The target was a dinitrogenase iron-molybdenum cofactor biosynthesis domain-containing protein from Pseudomonadota, or possibly one domain of it. Its binding site centred on the end of a helix and the following loop, bordered by strand residues.

Target sequence: MKIAVASQNRKEITGHTGMCRKFWIYSIENDAIARKDMLSLTKDQSFHETSPLEPSPLDDVQVLIAGGMGTGLARRLQQKNIQALITKEMGPDQAVEDFLSGKLKTEALEPHEHGNEHHHRD

The starting binder was a nanobody of 118 residues: EVKLVESGGGLVQPGGSLRLSCAASGFNFSGYVAGWYRQTPGKQRDLVADIAPGGRTNYGDSVKGRFTISRDNTKNTVYLQMNSLKPEDTAVYYCAAREVGSDEYSYWGQGTQVTVSS

Here is the predicted structure of the unmutated complex.
Amino acid sequence: MKIAVASQNRKEITGHTGMCRKFWIYSIENDAIARKDMLSLTKDQSFHETSPLEPSPLDDVQVLIAGGMGTGLARRLQQKNIQALITKEMGPDQAVEDFLSGKLKTEALEPHEHGNEHHHRD
Amino acid sequence: EVKLVESGGGLVQPGGSLRLSCAASGFNFSGYVAGWYRQTPGKQRDLVADIAPGGRTNYGDSVKGRFTISRDNTKNTVYLQMNSLKPEDTAVYYCAAREVGSDEYSYWGQGTQVTVSS
């Protein structure tokens, strides 16, 4: 399992995921963090600059943790089977450990059920 | 389509064992808290066991030491090994999944009947 954490300054979790280009990628093996790598996106690869259907270097992760994101981005991630979690935790390592133990506190950004509702993403 | 499909239920004598399985499809199961709940007629669903993405487990008091929850994220499956079964374990057993940090379960299975009778 791979977990991405938005961290533009490489120290703290970033609150604006759409413009974020720096992500810690945690590789989980045997229920623990085995590796921590920095993924750096180009500006053109940020969520802000890409359409929902374009391939992303982040498509390989199962979970993305951030300090905030818009509902449109959360839906994009859900459509790619990436679980989007919003937290007030500031530490990337702590957030991943809390996630793995089931203790991570998240902001109540409930996924909107999308029966016949259209999203304008031309 | 998201589905949770339980299997392994049935009739068993007191002291016997059963293993329940729950296969998940249509979502990234590995990032979810997975659990087993049980319900008898006219009562609310009770937690039997749950397991976090990192493998940490919780058990209901009445099943501690007798039941073991486990998960295989490569197969998108959660298991419940039930040993030393008692008549009071008779219920419909439901598989469920929720996001970490959520107090609401996103997905529920249809349930599988477990009957412990002499």

Residues are numbered sequentially along each chain, without an antibody numbering scheme. In the binder's CDR1, N28 lay against target Q62 and hydrogen-bonded to the backbone of target N81. In CDR2, A52, P53, G54 and R56 lined the stretch from target F99 to K103. In CDR3, E99 rested on target Q83, and V100 on target F99, G102 and L104. All structures and binding changes described here were computational predictions, not experimental observations.

The first variant combined Y32H in CDR1 with P53V and G55Y in CDR2, and it greatly underperformed the starting design in silico. Y32 had grazed target Q83, P53 had rested on target F99, and G55 had just reached target D31 and L100. The variant could not be placed reliably on the target, and the three effects could not be separated.

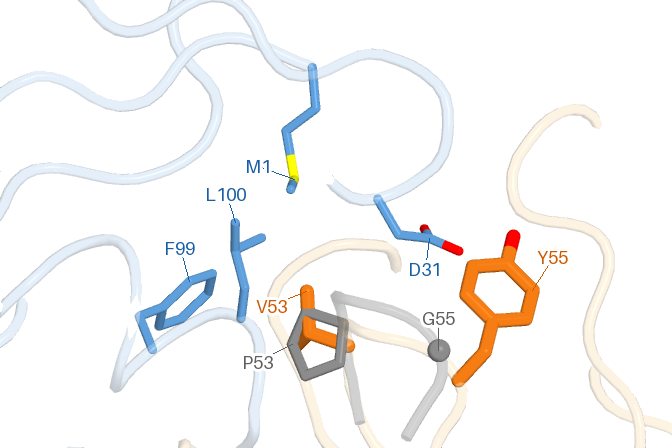
P53V and G55Y are shown near target M1, D31, F99 and L100, with old side chains in gray, new ones in orange and target residues in blue. Each close-up shows one of several predicted models, with close polar atoms joined by dashes; the text counts only contacts that most of the models share.

P53V alone also gave a far poorer predicted binder than the start. No dependable binding mode was found. Valine is nonpolar like proline, so the ring's fit against target F99, or its restraint of the CDR2 backbone, probably mattered more than hydrophobicity alone.

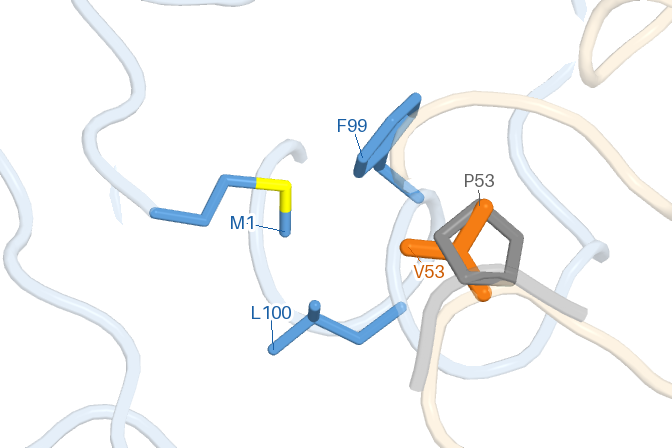
P53V is shown with target M1, F99 and L100.

The CDR3 replacement G101A was expected to hurt severely. Glycine had only brushed target L104 and T106, yet one added methyl group left the complex without a reliable arrangement. The loop may have needed glycine's small size or its unusual backbone freedom.

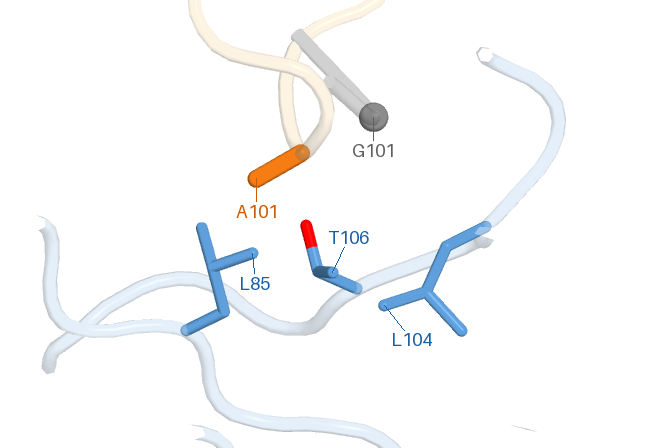
G101A appears beside target L85, L104 and T106.

With Y32Q in CDR1, the nanobody underperformed the starting design in silico. Both side chains made only marginal contact with target Q83, so the contacts did not explain the loss. The aromatic ring may have supported the binder's own loops.

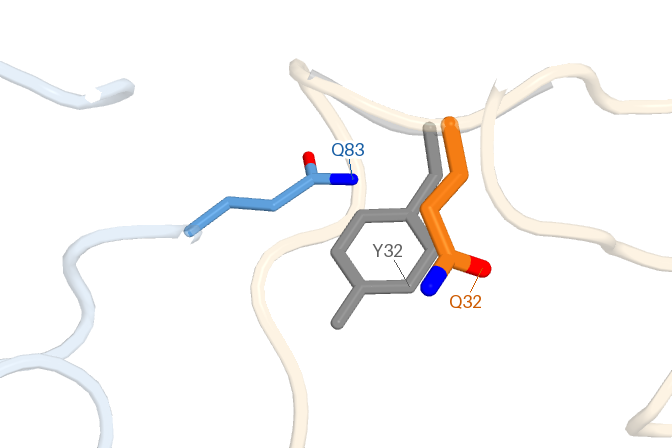
Y32Q is shown next to target Q83.

R56V in CDR2 produced a better predicted binder and became the current lead. Arginine had lain against target S101 and K103. Valine kept only the contact with target S101, while the backbone of binder G31 gained a hydrogen bond to target Q83. A compact side chain may have suited this helix end better than arginine's bulky, positively charged guanidinium group.

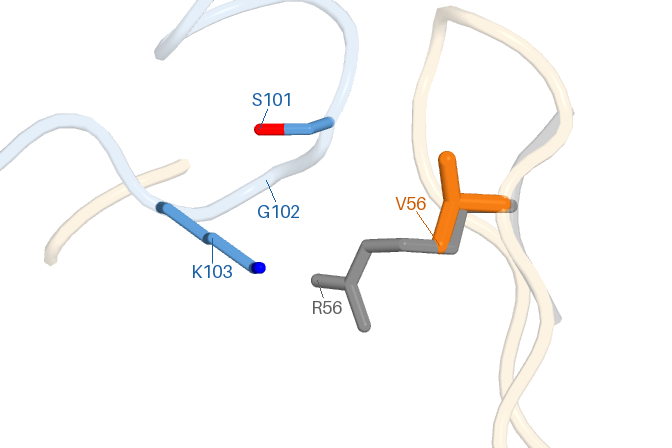
R56V is drawn with target S101, G102 and K103.

The next variant added G31I in CDR1 together with S102A and D103E in CDR3. It outperformed the current lead in silico, and all three replacements were carried forward. Where glycine had offered a backbone hydrogen bond to target Q83, isoleucine nestled among target M1, Q62, V63, Q83 and F99, although binder N28 lost its packing and hydrogen bond with target Q62. Binder positions 102 and 103 made no persistent target contact before or after. Covering a partly hydrophobic patch with isoleucine was a plausible source of the gain, but no variant isolated it.

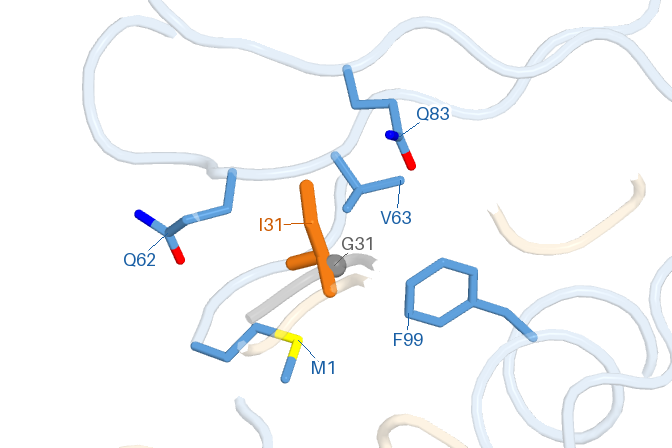
G31I is shown among target M1, Q62, V63, Q83 and F99.

Combining I31F, P53Y and E99S, one in each CDR, gave a much poorer predicted binder. The old residues had covered the patch around target V63, F99 and Q83, whereas the variant had no trustworthy placement. Two large rings may have crowded that surface while serine withdrew contact, but their separate effects remained unknown.

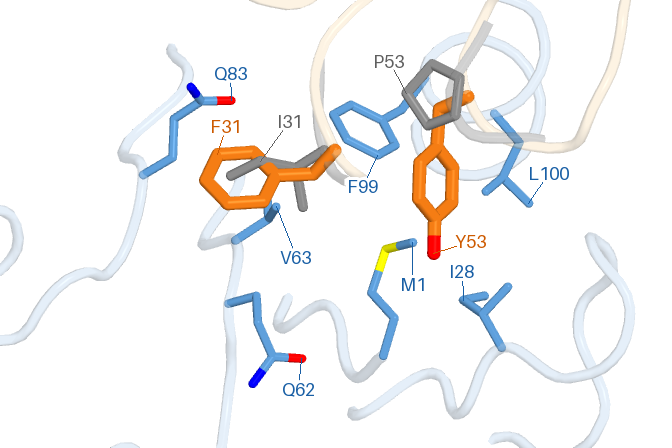
I31F and P53Y are laid onto the earlier design's pose, with target M1, I28, Q62, V63, Q83, F99 and L100.

A variant carrying S30T in CDR1 and G55P and V56I in CDR2 underperformed the current lead by a wide margin in silico. Threonine skimmed target M1 as serine had, and isoleucine retained valine's contact with target S101. Proline pressed on target D31, which glycine had hardly reached, and binder P53 gained contact with target L100. These contacts did not account for the decline. Backbone strain from proline was one untested possibility.

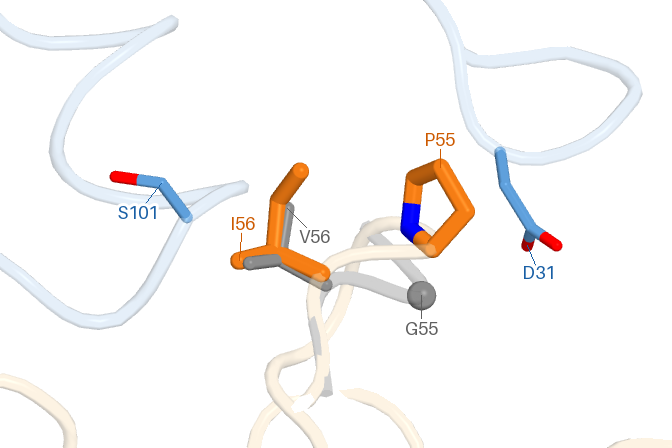
V56I and G55P appear with target D31 and S101.

G54R in CDR2 was expected to hurt greatly. Glycine had formed a backbone-to-backbone hydrogen bond with target L100, and with arginine no convincing complex emerged. Such a bond draws two main chains close together, which probably made this a poor place for a large side chain.

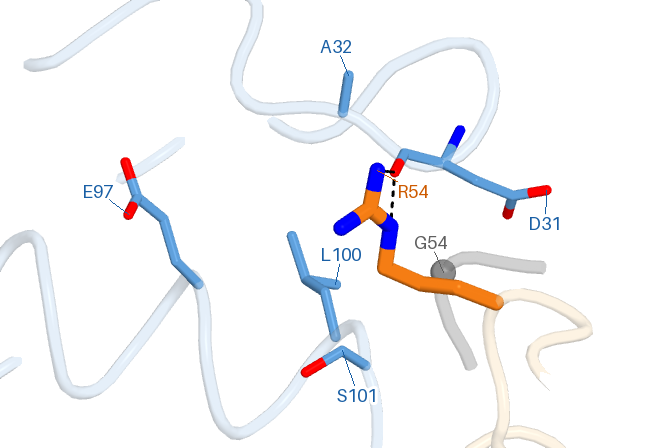
G54R is shown with target D31, A32, E97, L100 and S101.

Shortening a CDR3 side chain through E99D made a far poorer predicted binder. Glutamate had lain against target Q83, whereas aspartate hydrogen-bonded to it instead. Because the charge was unchanged, the reach and packing of glutamate's extra methylene group appeared to be worth more than the new bond.

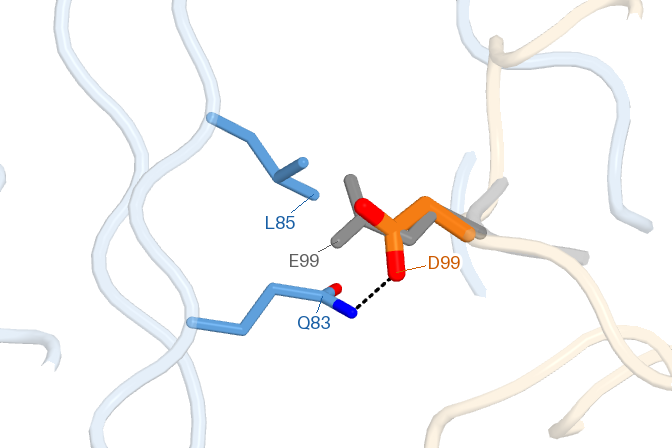
E99D is drawn beside target Q83 and L85.

The CDR2 variant G54M markedly underperformed the current lead in silico. Methionine preserved the backbone hydrogen bond with target L100 and added packing against target D31 and L100, but binder P53 lost contact with target F99. Accommodating a side chain may have disturbed the loop.

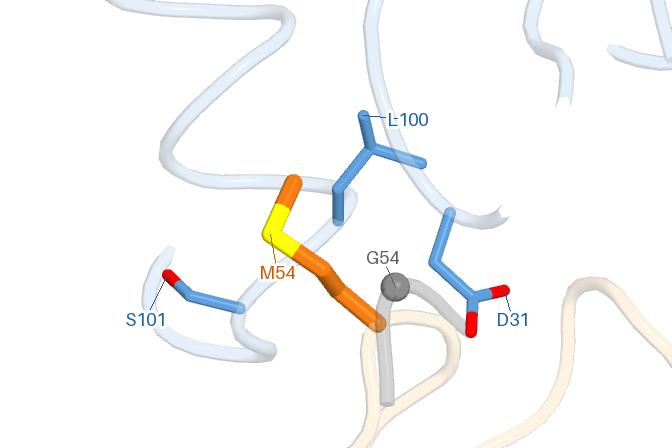
G54M is shown with target D31, L100 and S101.

F29L in CDR1 was expected to help, and this variant became the current lead. Neither phenylalanine nor leucine made lasting contact with the target, but binder P53 gained packing against target L100. The effect was presumably indirect, with altered packing inside the nanobody adjusting how its loops met the helix.

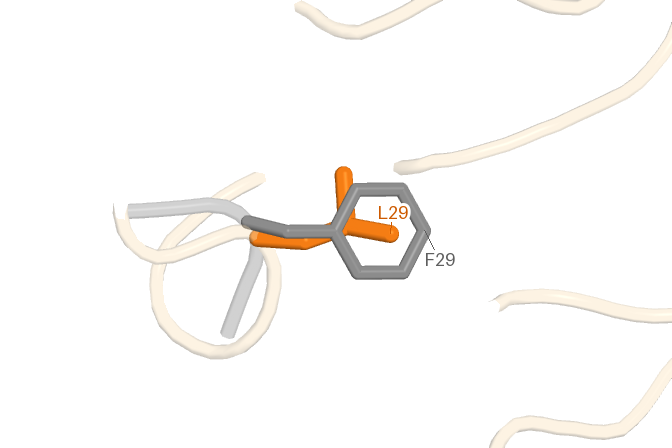
F29L is shown with no target residue close enough to be drawn.

G101T in CDR3 yielded a much poorer predicted binder. In the current lead, glycine made a backbone hydrogen bond to target T106, while the threonine variant could not be positioned with confidence. Together with G101A, this suggested that the loop had little tolerance for a side chain here.

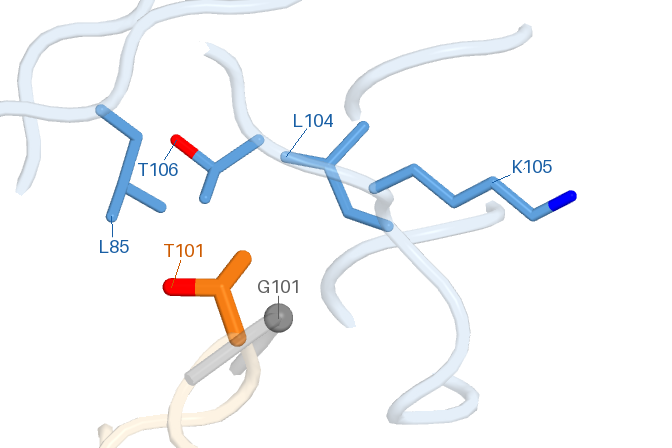
G101T appears with target L85, L104, K105 and T106.

G54M was tried again, now alongside L29, and once more it heavily underperformed in silico. Methionine kept the main-chain bond to target L100 and touched target D31, L100 and S101. This time binder P53 retained its contact with target F99, so losing that contact could not explain both results. A backbone shape favoring glycine was a more consistent inference.

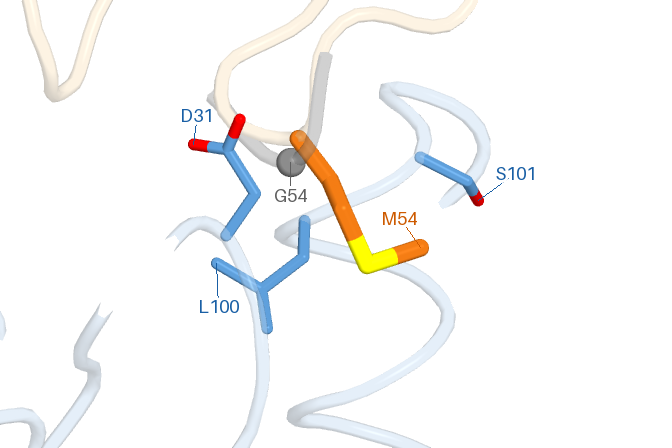
G54M is drawn beside target D31, L100 and S101.

Y32F in CDR1 performed about as well as the current lead in silico and was not adopted. Either ring only grazed target Q83. Set beside Y32Q, the result implied that the aromatic ring was useful and its hydroxyl group dispensable.

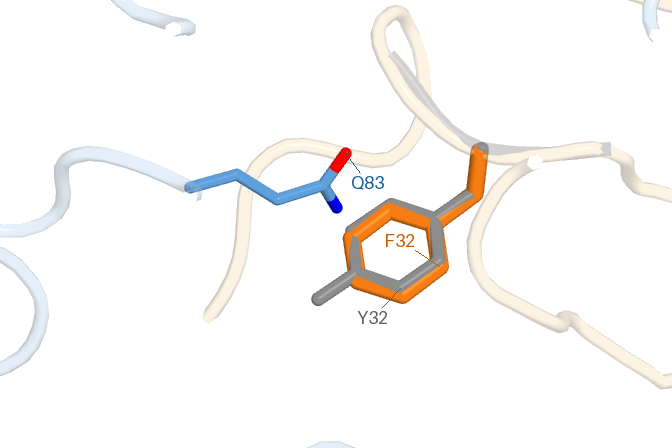
Y32F is shown next to target Q83.

V56K in CDR2 was expected to make little difference, and valine was retained. Valine had rested on target S101, whereas lysine placed a positive charge near target K103. Since this carried no evident penalty, relief of charge repulsion was unlikely to explain the earlier gain from R56V by itself. Arginine's size or shape may have mattered more.

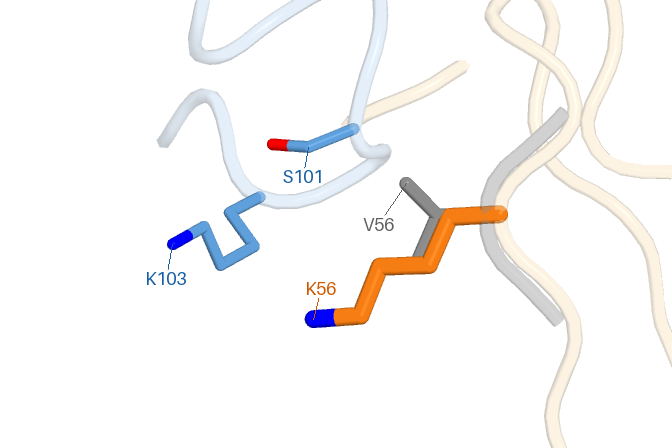
V56K appears with target S101 and K103.

G54A and G55S in CDR2, joined by V100F in CDR3, gave a far poorer predicted binder. The glycines had lain by target L100, and valine had fitted against target F99, G102 and L104. No reliable complex was obtained. This agreed with the other replacements of G54, although the serine or the bulky phenylalanine could also have been responsible.

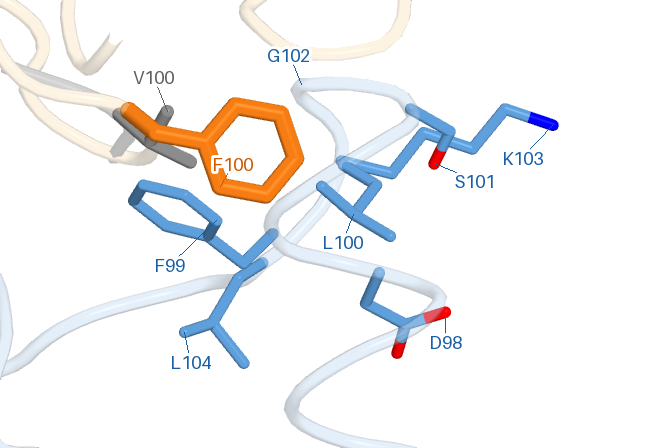
V100F is laid onto the earlier design's pose, with target D98, F99, L100, S101, G102, K103 and L104.

The best design overall carried F29L, G31I, R56V, S102A and D103E. It was a far better predicted binder than the start, and its interface was modelled with confidence.

Its sequence was: EVKLVESGGGLVQPGGSLRLSCAASGFNLSIYVAGWYRQTPGKQRDLVADIAPGGVTNYGDSVKGRFTISRDNTKNTVYLQMNSLKPEDTAVYYCAAREVGAEEYSYWGQGTQVTVSS

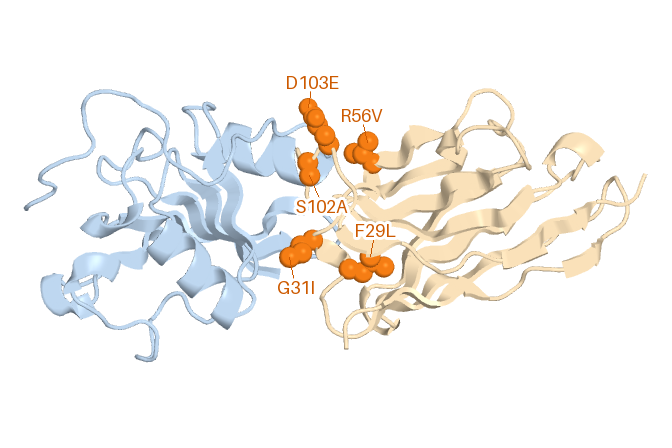
The whole final complex is shown with the target in pale blue, the binder in pale orange and the side chains that differ from the start as orange spheres.

Against this target, the predictions favored modestly sized nonpolar side chains and close backbone contacts. Binder I31 covered target M1, V63 and Q83, while P53 met target F99 and L100, and V100 met target F99, G102 and L104. Binder A52 and V56 rested on target S101, although lysine served about equally at position 56. Glycine was preferred at binder positions 54 and 101, whose backbones hydrogen-bonded to target L100 and T106, respectively, and glutamate was preferred at position 99 against target Q83. In supporting roles, leucine was favored at binder position 29 and an aromatic ring at 32. The predictions argued against adding side chains at 54 or 101, replacing P53, shortening E99 or keeping arginine at 56. They also cautioned against judging a replacement by its new contacts alone, since several variants gained contacts and still underperformed in silico.